# Reading the Binder Surface for Alkaline Shock Protein 23

Our target is alkaline shock protein 23.

Target sequence: MDGRTTISENVFIEVAREAMKKIEDVFREEKKGGLSGLTRIFAERFAPQIAVKKTEPGEGEGGPGTVSFEVKLTVVYGVKIPEVAGKVRERIITDVEALTGYKVEKVDIVIDRIVKPEEVQQEEKKEKPL

Starting binder: SLEDDPDYYPLLAVIPGGGLLPVSIRRKNKSPDEILALLEQLRENNREWERRNGPVPPEVRESVERAMRRVRAAQ

A model of the two together, with the target as the first chain:
């Protein structure tokens, strides 16, 4: 506490989850008036599974700890996977390094599940009261 | 490692800006047709990139084709 912050794995997971929410929010704002009916990148019902491995520097080493991520995504059919995966990786690296001071060594992206757009649209109707 | 795990299809994708991104597709809970549709999307992404930028690196194209062969071999 008095000179070094110990950062739990849960903090890294939450920063990564917030990064993904930011990506979803940006997508929804940019696509509201678009020609596509697609309003979501991720299926909120299947929240992403995020695994973290951190490595602290040895006692004789200065410099930051490092962290690696494995992000299992559930995406909607029609999403451009390379574009989305790239944004996920870039945003996680940027936000984690800025907020924690750790260096991100690796972000592995795994497409774990795919859902149809109509399943996501039905979720949106249930979440929005009339 | 994931590269040797038969439950995964390791791929390389070209992303906006020209970087290469490793992406894996998990085989579990997907039909072969669903996986082939994803691989065709990646193949089309490569073609779209090439129309504007010249050929993708050979390893990018090869990763998609290898995965397609694996999917078809497993039915």
């Amino acid at each position: 506490m008095d000179g070094r912050t110990t950062i739990s794995e849960n903090v890294f997971i939450e920063v990564a989850r917030e990064a993904m929410k930011k990506i979803e929010d940006v997508f929804r704002e940019e696509k509201k008036g678009g020609l596509s009916g697609l309003t979501r990148i991720f299926a909120e019902r299947f929240a992403p599974q995020i695994a973290v491995k951190k490595t602290e520097p040895g006692e004789g080493e200065g410099g930051p700890g490092t962290v690696s991520f494995e992000v299992k995504l559930t995406v909607v059919y029609g999403v451009k996977i390379p574009e989305v995966a790239g944004k996920v990786r870039e945003r996680i690296i940027t936000d984690v390094e800025a907020l924690t001071g750790y260096k991100v060594e690796k972000v592995d992206i795994v497409i774990d599940r795919i859902v149809k757009p109509e399943e996501v649209q039905q979720e949106e109707k249930k979440e929005k009261p009339l | 490692s994931l590269e040797d795990d038969p439950d995964y299809y390791p791929l390389l994708a070209v992303i906006p800006g020209g970087g290469l991104l490793p992406v894996s597709i998990r085989r579990k809970n997907k039909s072969p047709d669903e996986i082939l549709a994803l691989l065709e999307q990646l193949r089309e992404n490569n073609r779209e990139w090439e129309r504007r930028n010249g050929p993708v690196p050979p390893e990018v194209r090869e990763s998609v084709e290898r995965a397609m062969r694996r999917v078809r071999a497993a039915q």

Everything here, structures and binding outcomes alike, is computed; nothing was measured in a laboratory.

## L21Y/E34A/E48F

Predicted engagement of the target by the L21Y/E34A/E48F variant wanes sharply. In the parent sequence, Leu21 on the second strand lies against the target's Ala85 and Arg89, Glu34 on the first helix touches Tyr77, and Glu48, further along that helix, sits at the fringe near Lys80. The mutant has no reliable modelled placement, so its contacts can't be read. Three substitutions came together, and none can be blamed alone. The parent sequence stays.

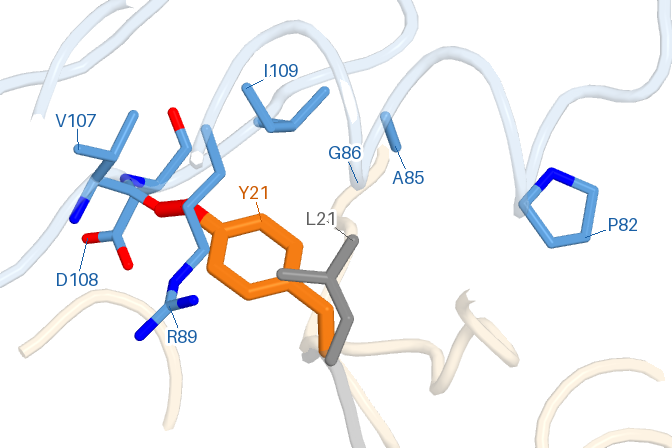
Close-up of L21Y, with the old side chain in gray, the new one in orange and target residues, including Ala85 and Arg89, in blue. Dashes in these pictures mark polar contacts in a single prediction; a bond that most other predictions lack is treated as absent in the text.

## A13W

When you put A13W into the binder, predicted affinity for the target falls a long way. Ala13 sits on the first strand, its small side chain against the target's Pro82. Tryptophan is far larger, and the model no longer settles on a dependable pose. The likely reason is bulk: a spot filled by alanine may have no room for a double ring. We keep the parent sequence.

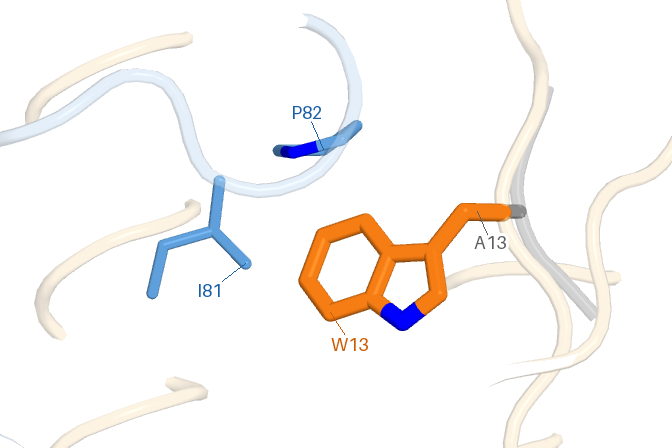
Close-up of A13W beside the target's Ile81 and Pro82.

## L21F

Put simply, L21F makes this binder stick to the target much less tightly, by prediction. This is a single substitution, so the loss belongs to position 21. Leucine there rests on Ala85 and Arg89 of the target; with phenylalanine, no trustworthy placement emerges. Both residues are greasy, so polarity isn't the issue. Perhaps the flat, larger ring suits this patch poorly. The parent sequence is unchanged.

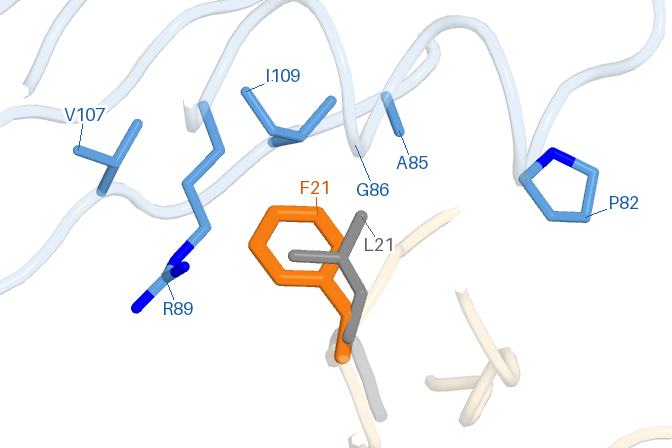
Close-up of L21F near the target's Pro82, Ala85, Gly86 and Arg89.

## L21Y

My annotation for L21Y alone reads: predicted, probably a far worse binder. Now tyrosine stands by itself at position 21, again replacing the leucine that covers Ala85 and Arg89, and again the modelled pose can't be relied on. Tyrosine has the same ring as phenylalanine plus a hydroxyl, so an aromatic side chain being too bulky here would fit both results. The parent sequence carries on.

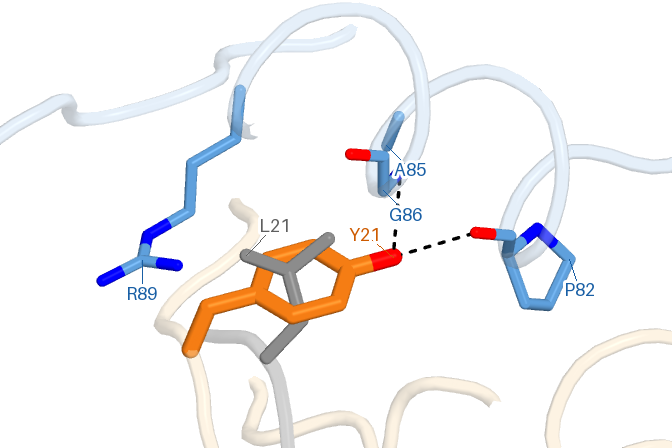
Close-up of L21Y near the target's Pro82, Ala85, Gly86 and Arg89.

## I25K

Predicted engagement of the target by the I25K variant drops steeply. Ile25, on the second strand, meets the target's Ile111, one greasy side chain against another. Lysine brings a long, positively charged chain, and the mutant has no dependable pose. The probable cause is that a charge gains nothing from an oily neighbor and pays to leave water. The parent sequence remains the starting design.

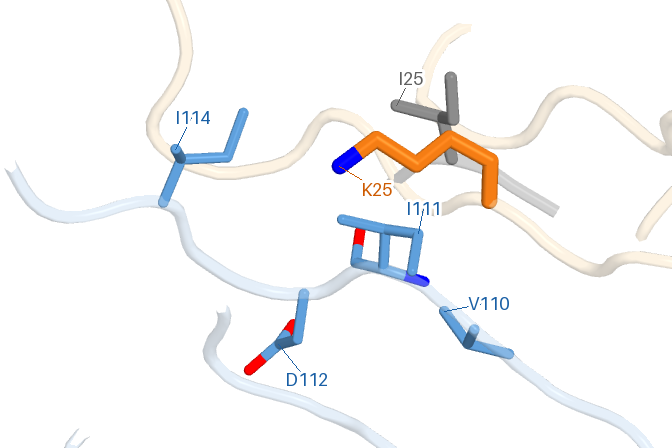
Close-up of I25K, the mutant laid onto the earlier design's pose, near the target's Val110, Ile111, Asp112 and Ile114.

## L38I

When you put L38I into the binder, predicted affinity for the target rises clearly. Leu38 sits on the first helix and touches the target's Ile114. Isoleucine, the same size but branched differently, reaches Ile111, Arg113 and Ile114. That broader greasy contact probably helps, although Val23 lets go of Ile111 and Lys30 of Ile114 elsewhere. L38I is carried forward into a new parent sequence.

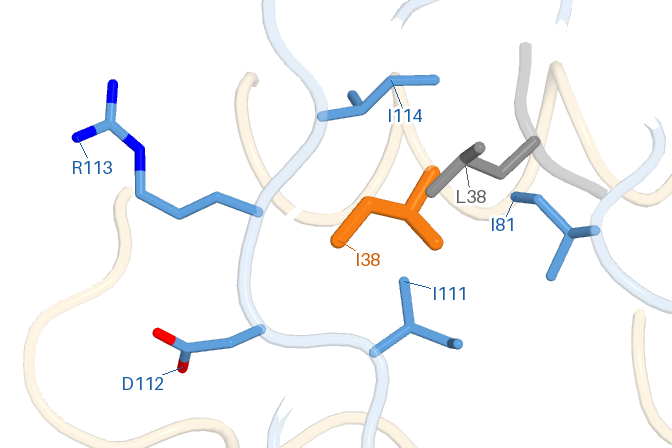
Close-up of L38I beside the target's Ile111, Arg113 and Ile114.

## Y8F/S24G/E48W

Put simply, Y8F/S24G/E48W makes this binder stick to the target far less tightly, according to the prediction. In the parent sequence, Tyr8 on the first strand hydrogen-bonds to the target's Glu70 and rests on Val110. Ser24, on the second strand, pairs through its backbone with Ile109 and Ile111, while Glu48 hovers near Lys80. The mutant's placement is unreliable. Phenylalanine has no hydroxyl to keep the Glu70 bond, which may contribute, but the three substitutions can't be separated. The parent sequence holds its place.

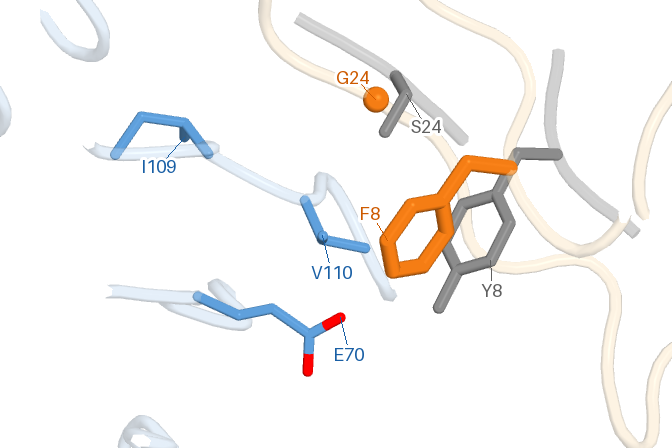
Close-up of S24G and Y8F near the target's Glu70, Ile109 and Val110.

## L2M/K30Q/L42A

The annotation on L2M/K30Q/L42A: predicted, probably a much worse binder. Loop residue Lys30 forms a salt bridge with the target's Asp112; glutamine, being uncharged, can't, and bonds instead to the backbone of Ile114. On the helix, Leu42 covers Ile81 and Pro82, while alanine only grazes Pro82. Met2 moves from Asp108 to Val110. Losing both the charge pair and greasy surface plausibly hurts, but the shares are unknown. None of this is carried forward.

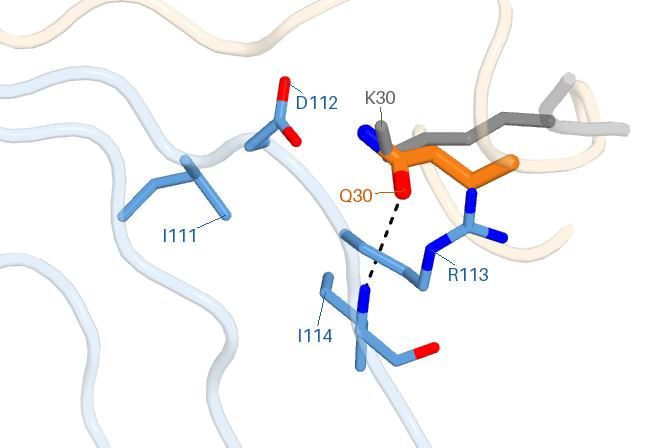
Close-up of K30Q, the old binder laid onto the new pose, near the target's Ile111, Asp112, Arg113 and Ile114.

## V14L

Predicted engagement of the target by the V14L variant declines heavily. Val14, on the first strand, has only marginal contact with the target's Pro82, and so does leucine. Elsewhere, Gln41 and Asn45 lose hydrogen bonds to the target's backbone, while Val23, Glu34 and Ile38 each gain a contact. That mixed ledger doesn't explain so large a drop, so I leave the cause open. The parent sequence stays.

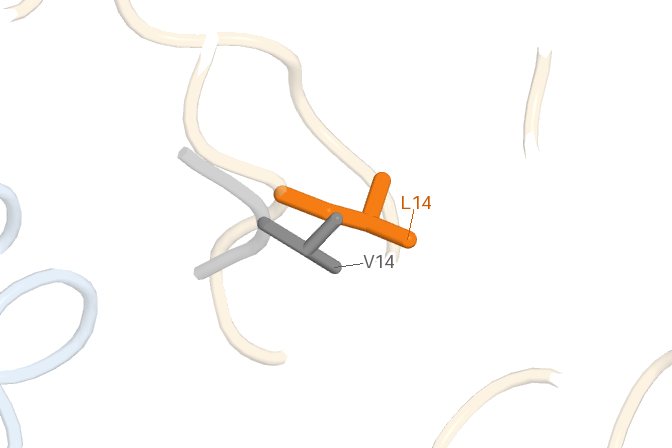
Close-up of V14L, with no target residue close enough to be drawn.

## N45P

When you put N45P into the binder, predicted affinity for the target holds. Asn45, on the first helix, uses its side chain to hydrogen-bond to the backbone of the target's Val79 and Ile81, and it lies against Lys80 and Pro82. Proline loses both bonds but keeps both neighbors. New contacts from Ile15, Val23 and Gln41 may offset the loss. With no gain, the parent sequence is retained.

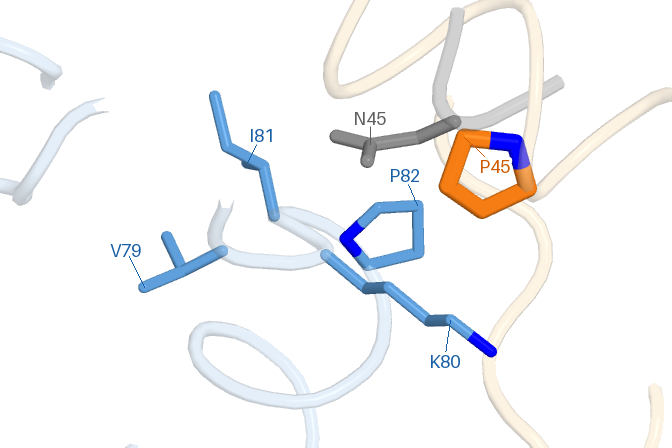
Close-up of N45P near the target's Val79, Lys80, Ile81 and Pro82.

## Y8I/A13F/L21I

Put simply, Y8I/A13F/L21I makes this binder stick to the target much less tightly in the prediction. Ile8 loses tyrosine's hydrogen bond to Glu70 and only skims Val110. Phe13 spreads over Ile81, Pro82 and Ala85, more than alanine reaches. Ile21 trades Ala85 for Arg89. The missing polar contact at Glu70 is a plausible cost, but three substitutions arrive at once. The extra contact at position 13 doesn't rescue the mutant, and the parent sequence continues.

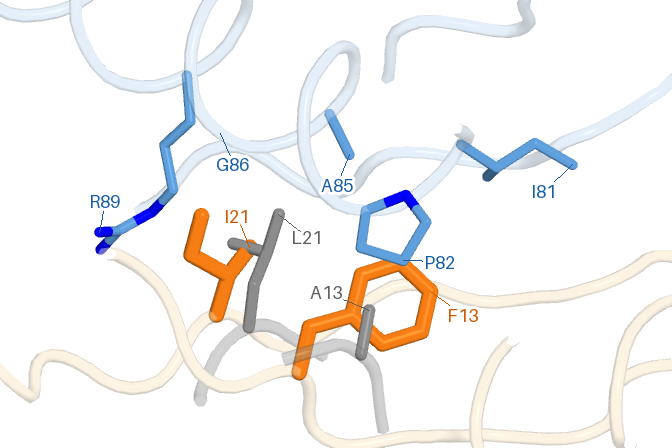
Close-up of L21I and A13F near the target's Ile81, Pro82, Ala85, Gly86 and Arg89.

## L2P/I15Q/Q41A

Annotation for L2P/I15Q/Q41A: predicted, probably a better binder, and clearly so. In the loop, Pro2 keeps leucine's contact with the target's Asp108. On the first strand, Gln15 stays at the margin of Pro82 and Gly86, as Ile15 did. On the helix, Ala41 gives up glutamine's hydrogen bond to the backbone of Gly78 and most of its other contact. The contacts don't explain the gain, and no single substitution can claim it. All three join L38I in the new parent sequence.

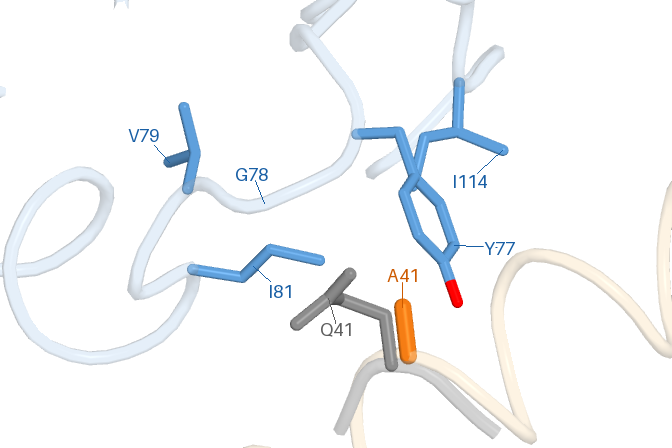
Close-up of Q41A near the target's Gly78, Ile81 and Ile114.

## I38V

Predicted engagement of the target by the I38V variant falls off badly. Ile38, now part of the parent sequence, touches the target's Ile111 and Ile114; valine, one carbon shorter, reaches only Ile114. Asn45 also loses its bond to the backbone of Ile81, and Pro2 its contact with Asp108. The shorter side chain probably leaves the greasy patch less well covered. The parent sequence keeps isoleucine.

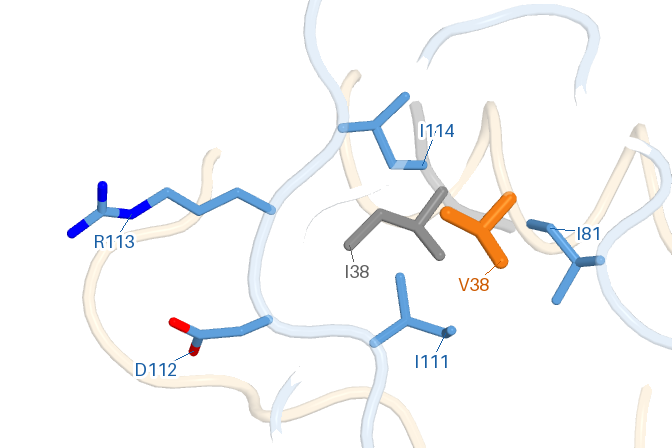
Close-up of I38V near the target's Ile111 and Ile114.

## P2K/L21Y/I25V

When you put P2K/L21Y/I25V into the binder, predicted affinity for the target falls severely. Yet there is more contact: Lys2 forms a salt bridge with Asp108, and Tyr21 hydrogen-bonds to the backbone of Pro82 and Gly86 while touching Ala85, Gly86 and Arg89. Val25, like Ile25, makes only light contact with Ile111. The contacts gained don't account for the loss, though tyrosine at 21 also fails alone. The parent sequence remains.

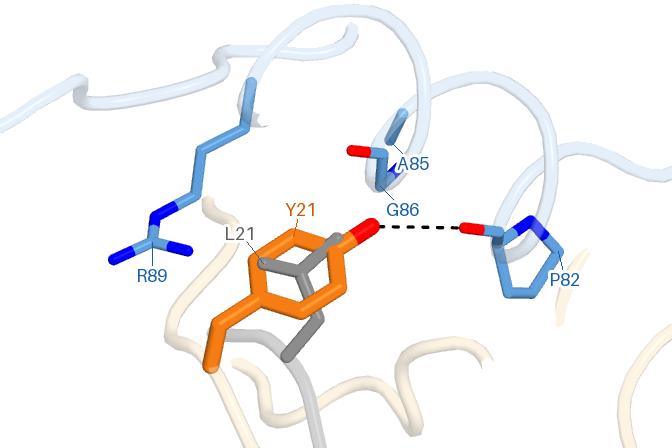
Close-up of L21Y near the target's Pro82, Ala85, Gly86 and Arg89.

## Q15R

Put simply, Q15R makes this binder stick to the target just as before, as far as the prediction can tell. Gln15 sits at the edge of the contact, near Pro82 and Gly86. Arginine reaches out to a salt bridge with the target's Glu90, but it also comes close to Arg89, which has the same charge. Attraction and repulsion may roughly cancel. Glutamine stays in the parent sequence.

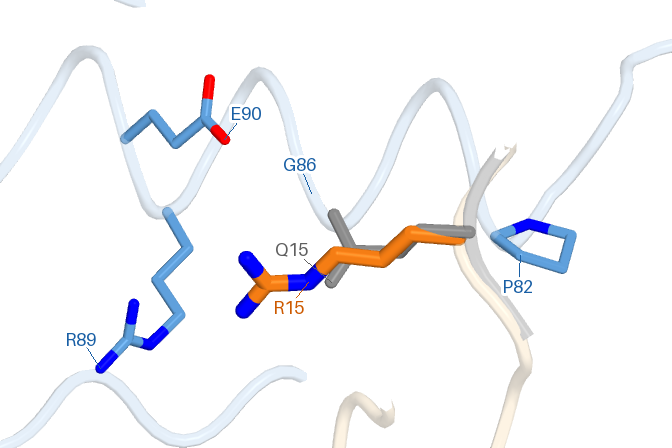
Close-up of Q15R near the target's Arg89 and Glu90.

## P2A/L21F/N45A

Annotation for P2A/L21F/N45A: predicted, probably a far worse binder. Ala2 loses proline's contact with Asp108. Ala45 can't make asparagine's hydrogen bonds to the backbone of Val79 and Ile81, though it still touches Pro82. Phe21 covers Pro82, Ala85, Gly86 and Arg89, more than leucine does, but phenylalanine there is costly even alone. The other two shares remain unknown. The parent sequence is kept.

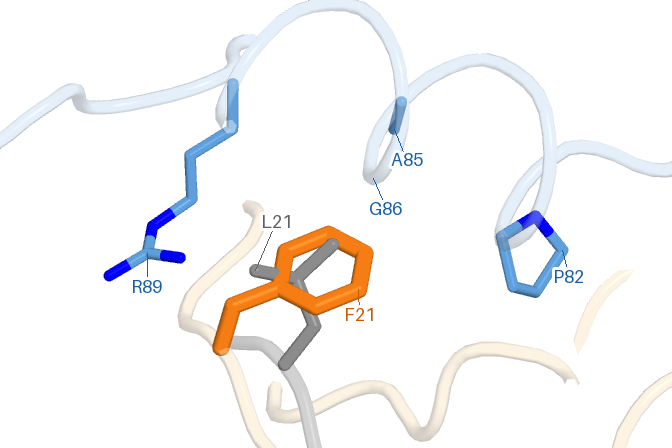
Close-up of L21F near the target's Pro82, Ala85, Gly86 and Arg89.

## S24L

Predicted engagement of the target by the S24L variant persists essentially unchanged. Ser24 pairs with Ile109 and Ile111 through its backbone, and leucine preserves both bonds. Its larger side chain adds contact with Asp108 and Val110, while Tyr8 gives up its own contact with Val110. That exchange may explain the level result. The parent sequence keeps serine.

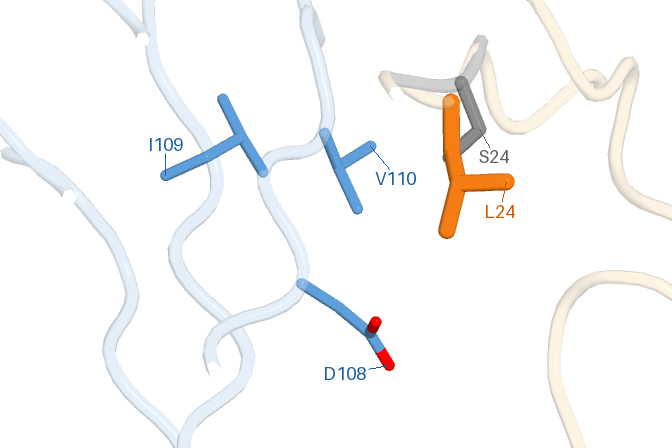
Close-up of S24L near the target's Asp108, Ile109 and Val110.

## K30E/A41W/L42A

When you put K30E/A41W/L42A into the binder, predicted affinity for the target falls drastically. Lys30 pairs with Asp112, Ala41 lightly touches Ile81 and Ile114, and Leu42 rests on Ile81. The mutant has no dependable pose. Glutamate would bring a negative charge toward the negative Asp112, a likely penalty, but the other substitutions may matter as much. The parent sequence stands.

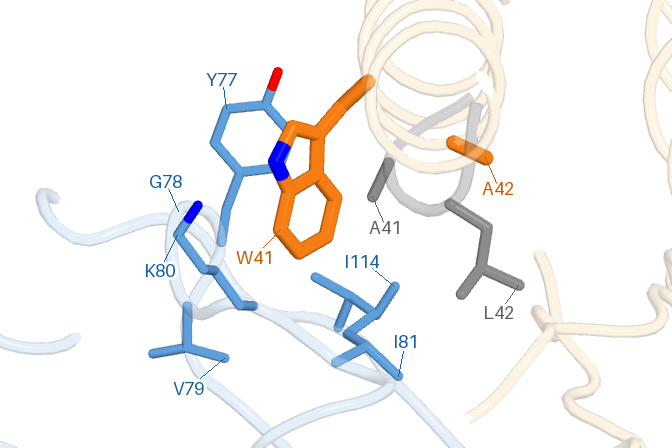
Close-up of A41W and L42A near the target's Gly78, Ile81 and Ile114.

## S24N/K30Q/E48K

Put simply, S24N/K30Q/E48K makes this binder stick to the target far less tightly, by prediction. Asn24 keeps the backbone pairing and adds Val110. Gln30 loses the salt bridge to Asp112, and Lys48 has no steady contact. The whole pose shifts: Arg26 picks up Asp112, while Tyr8 loses its bond to Glu70. Giving up lysine's charge at position 30 may be part of the cost, but the substitutions can't be separated. The parent sequence is unchanged.

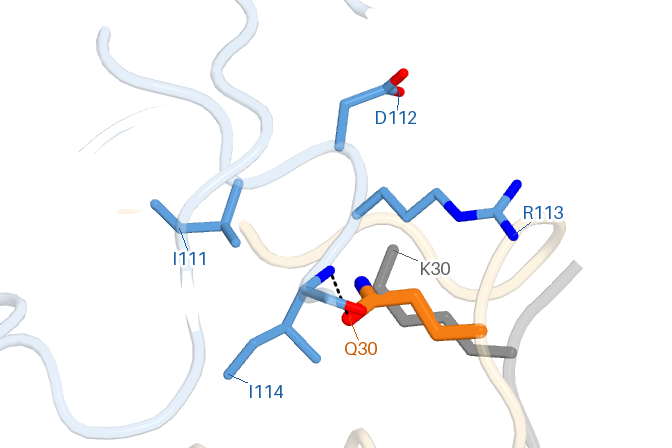
Close-up of K30Q, the old binder laid onto the new pose, near the target's Asp112, Arg113 and Ile114.

## The best design

The best design is therefore the starting binder with L38I and L2P/I15Q/Q41A, and it is predicted to bind far better than the start.

Final binder: SPEDDPDYYPLLAVQPGGGLLPVSIRRKNKSPDEILAILEALRENNREWERRNGPVPPEVRESVERAMRRVRAAQ

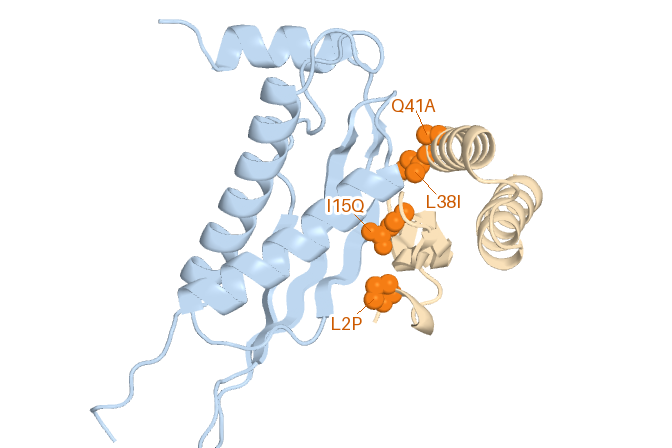
The whole final complex, target in pale blue and binder in pale orange, with side chains that differ from the start as orange spheres.

## What this target wants from a binder

The predictions favor a greasy side chain of just the right size on the binder's first helix, facing the target's Ile111 and Ile114. At position 38, isoleucine beats leucine, and valine falls far behind. Nearby, Leu42 covers Ile81; both trials that shrink it do badly, though always in company.

On the strands, the predictions favor leucine at 21 against Ala85. Phenylalanine and tyrosine each fail alone, even though they make more contacts in some mixed mutants. Keep position 13 small beside Pro82, since tryptophan fails there alone, and keep position 25 greasy, since lysine fails. Leave Val14 alone too, though the reason is unclear.

Polar partners matter in particular places. Lys30 suits the negative Asp112, and Tyr8 can bond to Glu70; every mutant that changes either does much worse, but never in isolation. The backbone pairing of Ser24 with Ile109 and Ile111 survives a change to leucine with no predicted cost.

Some positions are forgiving: 45 accepts proline, and 15 accepts arginine. Avoid oversized rings at 13 and 21, charge at 25, and the assumption that more contacts mean a better predicted binder.